# Substitutions in a nanobody modelled against a green algal ferroxidase

The starting design was a 120-residue nanobody (VHH), set against the strands and adjoining loops of a ferroxidase from core chlorophytes. All structures and binding changes described here were computed, not measured.

Target sequence: MPALRAPHHLKFKRGFSEDLRVVSSSLTENDYHHVADATMEVMAEKLEAYVEESDVDGGDVEYSQGVLTVKLGPKGTFVVNKQTPNRQIWLSSPVSGPFRFDYEGGRWRYSRDHRDLLLLLQEEIGGLVGRPLQLE

Starting design: QVQLQESGGGLVQAGGSLRLSCAASGRTDSIFMYAWFRQTPGKEREFVAAIDWSDDATLYADSVKGRLTISRGNAKNTVSLQMNVLKPDDTAVYYCAAYVFLRGKRKSYWGQGTQVTVSS

Here is the predicted structure of the unmutated complex.
């Protein structure tokens, strides 16, 4: 991070985080697909391995055409969708309900509390299965 | 602290329509999102639709997109689910959910459900 300041003294009102929130809403469609697909593919790969290694009863992971479905049997089903018109990723969680994530500073964050998509899934899926999950 | 009451369920023939309603009471001022879920016996509860109360943005399950519509209802703190072109596969108990932040934690409240039965 470059040290940006006025030559005489520092006047910081706002950090880079506010600019990144604005950039999130201004992504080109191509840039959105690049970052969203990368995130979805990593989640799919790691969750597939995790569910298999954990031998989750009724467990199944399916990823097709921008939709990731993580079935945990009686513990519930998580669905993660790309939402291209809004440049968002949407989550339906059986634990905490629906979320809308924006791309902010290299991460997908919920606008209300800036919760991170990957960390949220680690906490909730890891908690339901009873085994540590690493998505990042 | 929040109570939800669904209404509008019933028996309808395939291709028909129903309008479900969910009325929230109690401490409703902190509700930021409503959702509809459905469940058939022996299956897990399935997400149907959600509406963000701040900007009316909506999210739909792929299985219902274009046929079911979530919206604000006519009465205060009421959400609706307009259900068109109903199929036997839409037969389920439909549950309304509301989401609040309570002491910095996300909390959900649920209604008792309303039965929708679609006959062929």
């Amino acid at each position: 991070m470059p040290a940006l300041r006025a030559p005489h003294h520092l006047k910081f009102k706002r950090g880079f985080s506010e600019d990144l929130r604005v950039v999130s809403s201004s992504l080109t469609e191509n840039d959105y697909h690049h970052v969203a697909d990368a995130t979805m593919e990593v989640m799919a790969e790691k969750l597939e391995a995790y569910v298999e290694e954990s031998d989750v009863d009724g467990g199944d992971v399916e990823y097709s055409q921008g939709v990731l479905t993580v079935k945990l049997g009686p513990k519930g089903t998580f669905v993660v969708n790309k939402q291209t018109p809004n440049r968002q990723i949407w989550l339906s969680s059986p634990v905490s309900g629906p979320f809308r994530f924006d791309y902010e500073g290299g991460r997908w964050r919920y606008s209300r509390d800036h919760r991170d998509l990957l960390l949220l899934l680690q906490e909730e899926i890891g908690g339901l299965v009873g085994r540590p999950l690493q998505l990042e | 602290q929040v109570q939800l009451q669904e209404s509008g369920g019933g028996l309808v023939q395939a291709g028909g329509s129903l309008r479900l309603s969910c009325a929230a009471s109690g401490r409703t001022d902190s509700i930021f999102m409503y959702a509809w879920f459905r469940q058939t016996p022996g299956k897990e509860r399935e997400f149907v639709a959600a509406i963000d109360w701040s900007d009316d943005a909506t999210l739909y399950a792929d299985s219902v997109k274009g046929r079911l519509t979530i919206s604000r209802g006519n009465a205060k703190n009421t959400v609706s689910l307009q259900m068109n072109v109903l199929k036997p596969d839409d037969t389920a108990v439909y549950y309304c959910a509301a989401y609040v932040f309570l002491r910095g934690k996300r909390k959900s409240y649920w209604g008792q459900g309303t039965q929708v039965t679609v006959s062929s």

Residues are numbered sequentially along each chain, not by an antibody scheme. Binder M33, A50 and Y99 gathered around target P98, while binder F47 lay against target S92 and binder L59 against target W90. Binder D52 formed salt bridges with target R100 and R112, and binder D55 also paired with R100. Binder F32 and F101 flanked R112, and binder R106 hydrogen-bonded to the target backbone at S96 and P98. Each round modified the best design so far, called the template.

## Round 1: A50→D/F101→R

In the model, A50→D/F101→R rendered the binder far less sticky toward the target. Binder A50 had rested on target P98, and binder F101 on target R112 and D113. The variant could not be placed reliably. A carboxylate against proline or an arginine beside R112 could each have been costly, and the starting design remained the template.

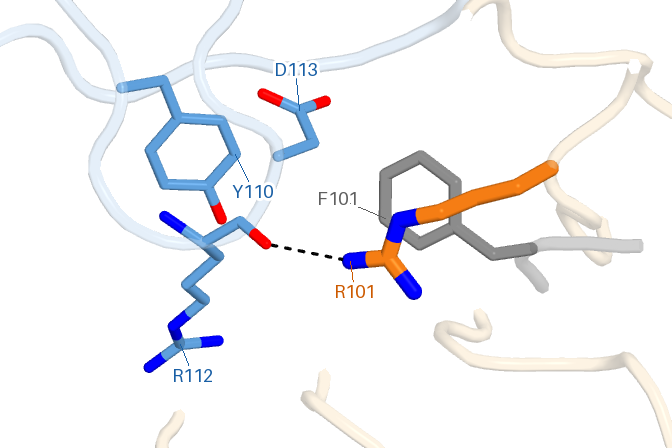
F101→R near target Y110, R112 and D113, with the old side chain gray, the new one orange and target residues blue. Here and below, any dashes link polar atoms that lie close in one sampled model; the text counts only contacts that most of the models share.

## Round 2: F32→W/A57→P

F32→W/A57→P, compared with the template, was predicted to reduce affinity sharply. Binder F32 had lain against target R112, while binder A57 only grazed target R100. No dependable pose emerged, and the pair was dropped. The larger indole may have crowded R112, or proline may have strained the CDR2 backbone.

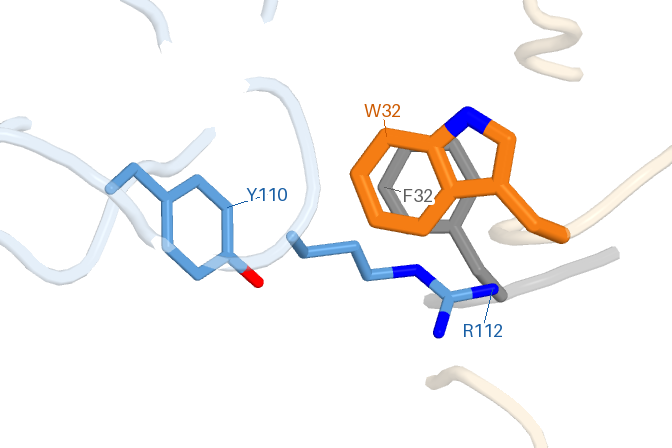
F32→W beside target Y110 and R112.

## Round 3: F101→L

With F101→L, the binder's engagement with the target was expected to be enhanced. Phenylalanine had touched target R112 and D113, whereas leucine touched only R112. The contacts did not explain the gain, although it implied that an aromatic ring was not essential here. This variant became the template.

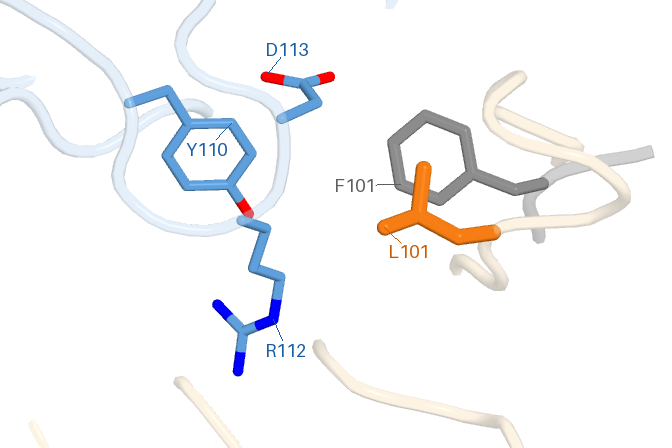
F101→L with target Y110, R112 and D113.

## Round 4: A57→D/Y99→V

What A57→D/Y99→V produced was much weaker predicted binding. In the template, binder A57 met target W90, and binder Y99 covered target G97 and P98. The variant had no trustworthy pose and was discarded. Valine probably could not replace a ring lying over this flat glycine–proline stretch, and aspartate may have suited W90 poorly.

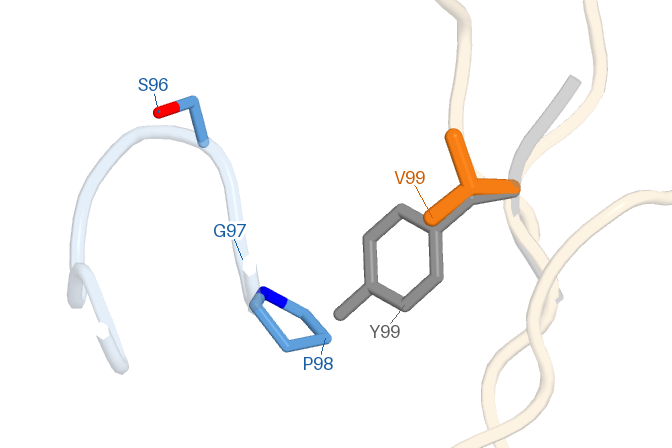
Y99→V, laid onto the earlier pose, by target S96, G97 and P98.

## Round 5: L59→I/Y99→W

On this prediction, L59→I/Y99→W made binding about the same. Binder residue 59 stayed on target W90 but exchanged target N81 for Q83. Binder W99 still covered target G97 and P98 and added a hydrogen bond to the S96 backbone.

Elsewhere, binder D52 gained a hydrogen bond to target Y110 and binder R106 a salt bridge to target D113, while binder E44 lost its bond to the target T77 backbone. The added polar contacts brought no net benefit, and the template was kept.

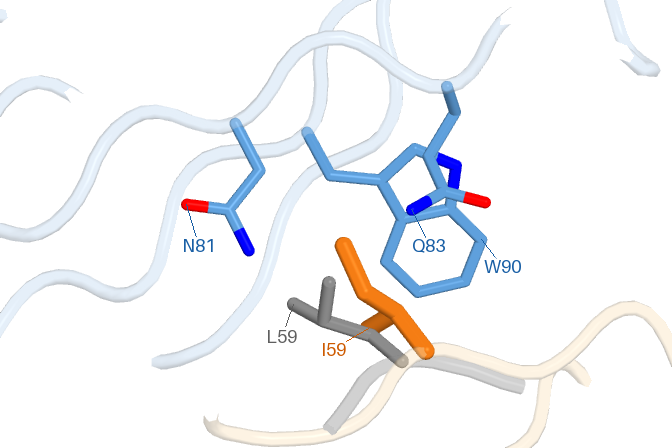
L59→I among target N81, Q83 and W90.

## Round 6: D56→G/Y99→W

D56→G/Y99→W, when compared with the template, produced roughly equivalent modelled binding. Neither aspartate nor glycine at binder position 56 touched the target consistently. Binder W99 again lay over target G97 and P98 and bonded to the S96 backbone, with the same R106 gain and E44 loss as before. Tryptophan thus appeared tolerated, but neither substitution was carried forward.

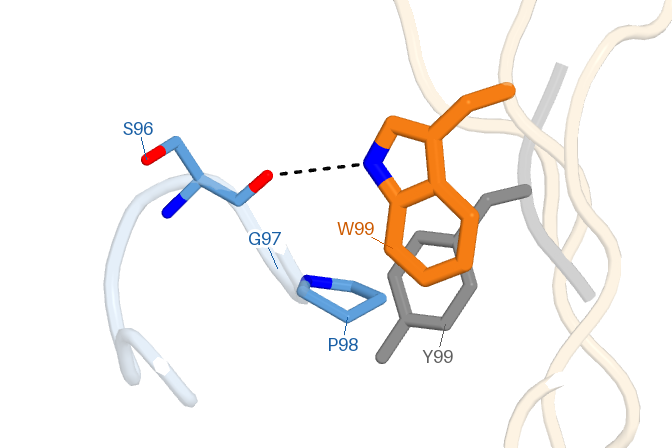
Y99→W over target S96, G97 and P98.

## Round 7: F32→S/D52→T

F32→S/D52→T rendered the modelled binder much less sticky toward the target. It removed both the ring that lay against target R112 and the charge that paired with target R100 and R112. Small neutral side chains could presumably fill neither role. The variant found no credible placement and was set aside.

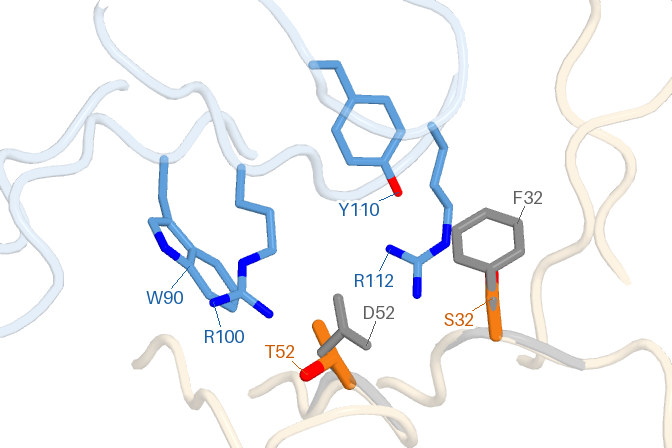
F32→S/D52→T, laid onto the earlier pose, with target W90, R100, Y110 and R112.

## Round 8: L59→Y/R106→K

Relative to the template, L59→Y/R106→K was predicted to lower affinity greatly. Binder L59 had sat against target N81 and W90. Binder R106 had touched target S96 and F99 and hydrogen-bonded to Y110 and the backbone of S96 and P98.

The variant's pose was uncertain, and the template stood. Lysine keeps the charge but lacks arginine's spread of hydrogen-bond donors, which may have mattered. Tyrosine may also have been too bulky beside W90.

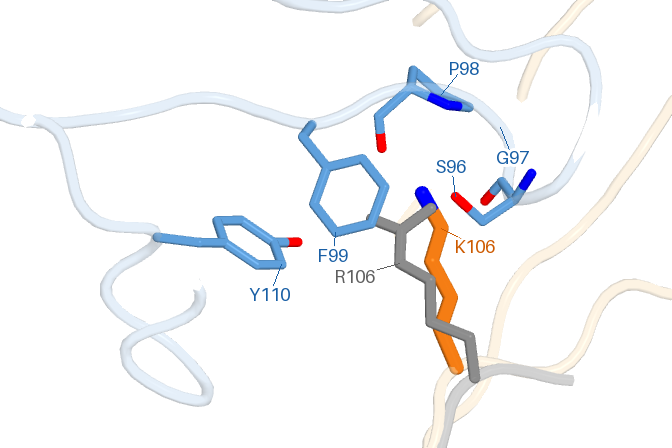
R106→K, laid onto the earlier pose, near target S96 through F99 and Y110.

## Round 9: F32→Y/Y99→F

Once the binder took on F32→Y/Y99→F, its predicted engagement was impaired. The pair added a hydroxyl to one ring and removed one from another, yet binder Y32 still met target R112, and binder F99 still met target G97 and P98. Binder E44 lost its bond to the target T77 backbone, but that had also happened without a net penalty in rounds 5 and 6. The contacts left the decline unexplained, and the pair was not retained.

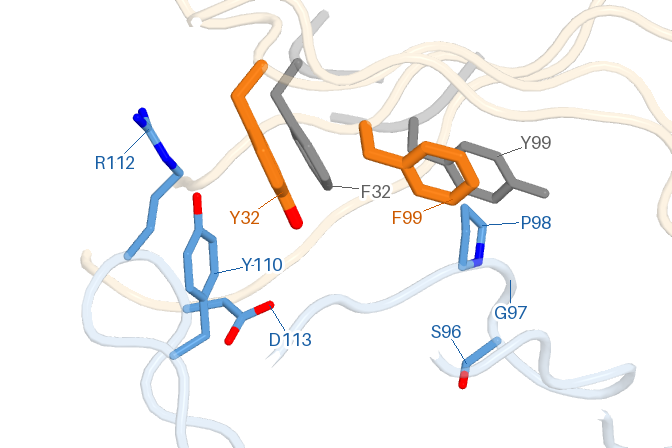
F32→Y/Y99→F with target S96, G97, P98, Y110, R112 and D113.

## Round 10: A50→I/L59→I

The computed result of A50→I/L59→I was tighter binding. Binder A50 had reached only target P98, whereas isoleucine spanned P98 and W90. Binder I59 kept target N81 and W90 and added Q83. Binder M33 gained contact with target R100, and binder F47 with target V79. Binder E44 moved from target G76 to G73 and lost its hydrogen bonds to T77.

Fuller nonpolar packing around W90 was a plausible cause. Since L59→I had been part of a neutral pair, A50→I was the likelier contributor, though it was never tested alone. Both entered the template.

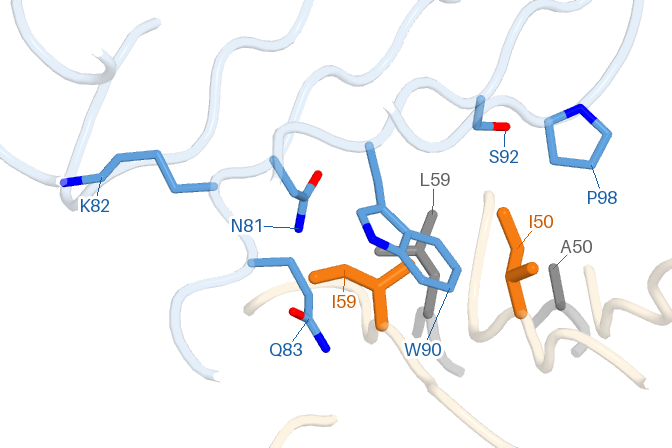
A50→I/L59→I with target N81, Q83, W90, S92 and P98.

## Round 11: Y99→W/L101→Y

By the model's estimate, Y99→W/L101→Y made binding stronger. Binder W99 covered target G97 and P98 as tyrosine had, this time without a bond to S96. Binder Y101 kept leucine's contact with target R112 and also touched and hydrogen-bonded to D113. Binder E44 lost contact with target G73.

The hydroxyl may explain why tyrosine suited a position where phenylalanine had fared worse than leucine, since it gave D113 a polar partner. A contribution from W99 could not be excluded, and both were carried forward.

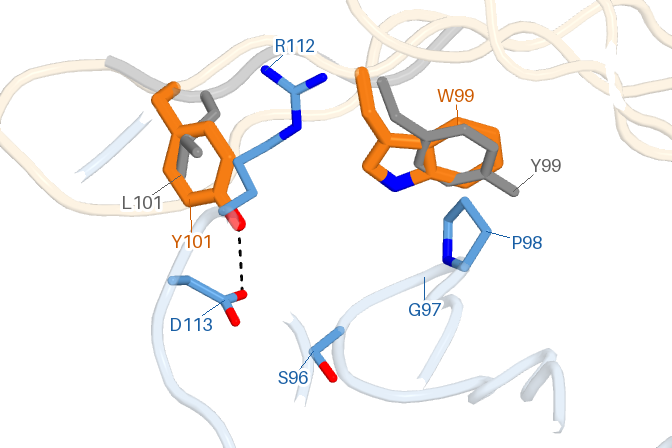
Y99→W/L101→Y with target S96, G97, P98, R112 and D113.

## Round 12: F32→P/Y101→H

Against the new template, F32→P/Y101→H produced far looser predicted binding. Binder P32 still touched target R112, but binder H101 lost R112 and the hydrogen bond to D113, which it now merely touched. Binder R106 gained packing against target P98. Histidine's shorter reach and the loss of the aromatic ring at position 32 may both have left R112 poorly covered. The template was unchanged.

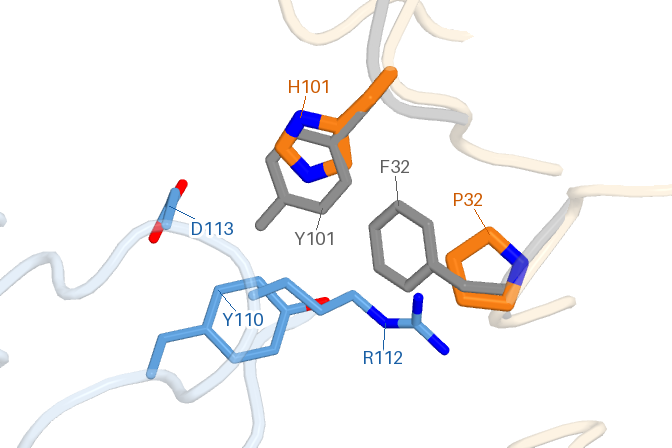
F32→P/Y101→H, with the old binder laid onto the new pose, near target Y110, R112 and D113.

## Round 13: F32→L/A57→I

In the calculation, F32→L/A57→I left the binder far less sticky toward the target. Binder F32 had contacted target R112, and binder A57 target W90. The variant could not be positioned with confidence and was dropped. Leucine offers no aromatic face to an arginine, and isoleucine may have overfilled the space beside W90.

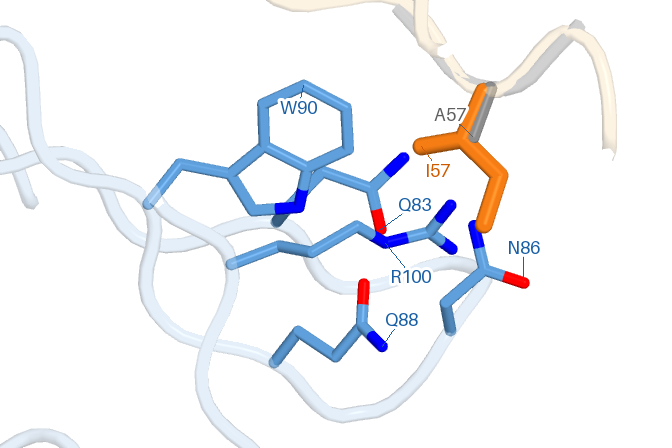
A57→I, laid onto the earlier pose, near target Q83, N86, Q88, W90 and R100.

## Round 14: F32→V/R106→W

F32→V/R106→W was predicted to cut affinity steeply relative to the template. Besides removing the ring beside target R112, it replaced the binder arginine that bonded to the target backbone at S96 and P98 and paired with D113. Bulky, uncharged tryptophan was unlikely to reproduce that network. No reliable pose was obtained, and the template was retained.

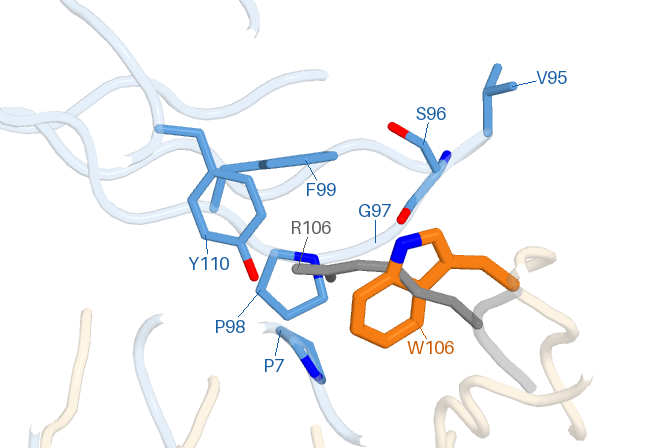
R106→W with target V95 through F99 and Y110.

## Round 15: D52→E/A57→I

With D52→E/A57→I, the binder's engagement was expected to be severely impaired. Binder D52 had lain against target R100 and formed a salt bridge with it, while binder A57 touched target W90. The variant had no convincing pose and was not kept. Glutamate's extra length may have misplaced the charge, but A57→I, shared with round 13, could alone have accounted for the loss.

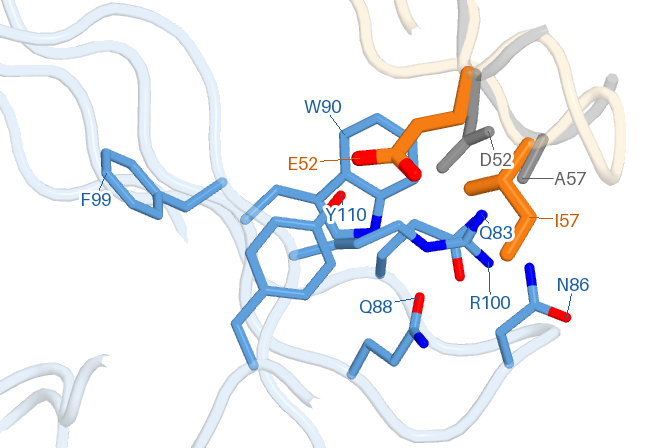
D52→E/A57→I, laid onto the earlier pose, with target Q83, W90, R100 and Y110.

## The resulting design and the target's preferences

The best design came from round 11 and differed from the start by A50→I/L59→I/Y99→W/F101→Y. Its predicted binding was far better than that of the starting design, and its interface was modelled with confidence.

Final design: QVQLQESGGGLVQAGGSLRLSCAASGRTDSIFMYAWFRQTPGKEREFVAIIDWSDDATIYADSVKGRLTISRGNAKNTVSLQMNVLKPDDTAVYYCAAWVYLRGKRKSYWGQGTQVTVSS

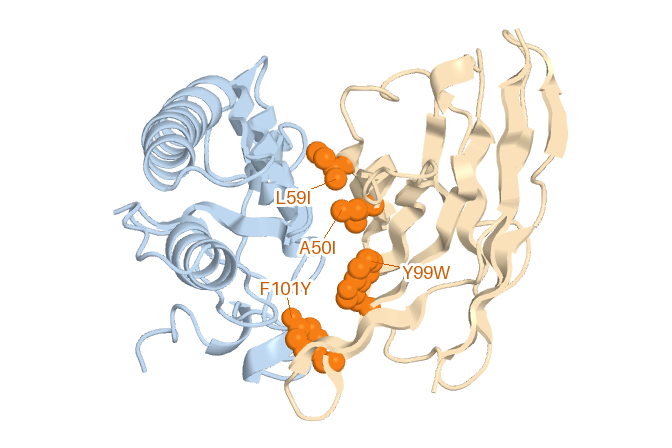
The final complex, with the target pale blue, the binder pale orange and side chains that differ from the start as orange spheres.

The predictions favored nonpolar cover over target W90 and P98, supplied by isoleucines at binder positions 50 and 59 alongside M33 and a small residue at 57. Over target G97 and P98, they favored tryptophan or tyrosine at binder position 99. At the charged edge, the preferred arrangement had binder D52 and D55 facing target R100, binder F32 against target R112, and binder Y101 spanning R112 and D113. Binder R106 tied the target backbone at S96 and P98 to the interface and paired with D113.

The predictions disfavored added charge at binder positions 50, 57 and 101, larger side chains at 57, and replacement of F32, D52 or R106. These cautions all came from paired substitutions, so no single change was shown to be responsible.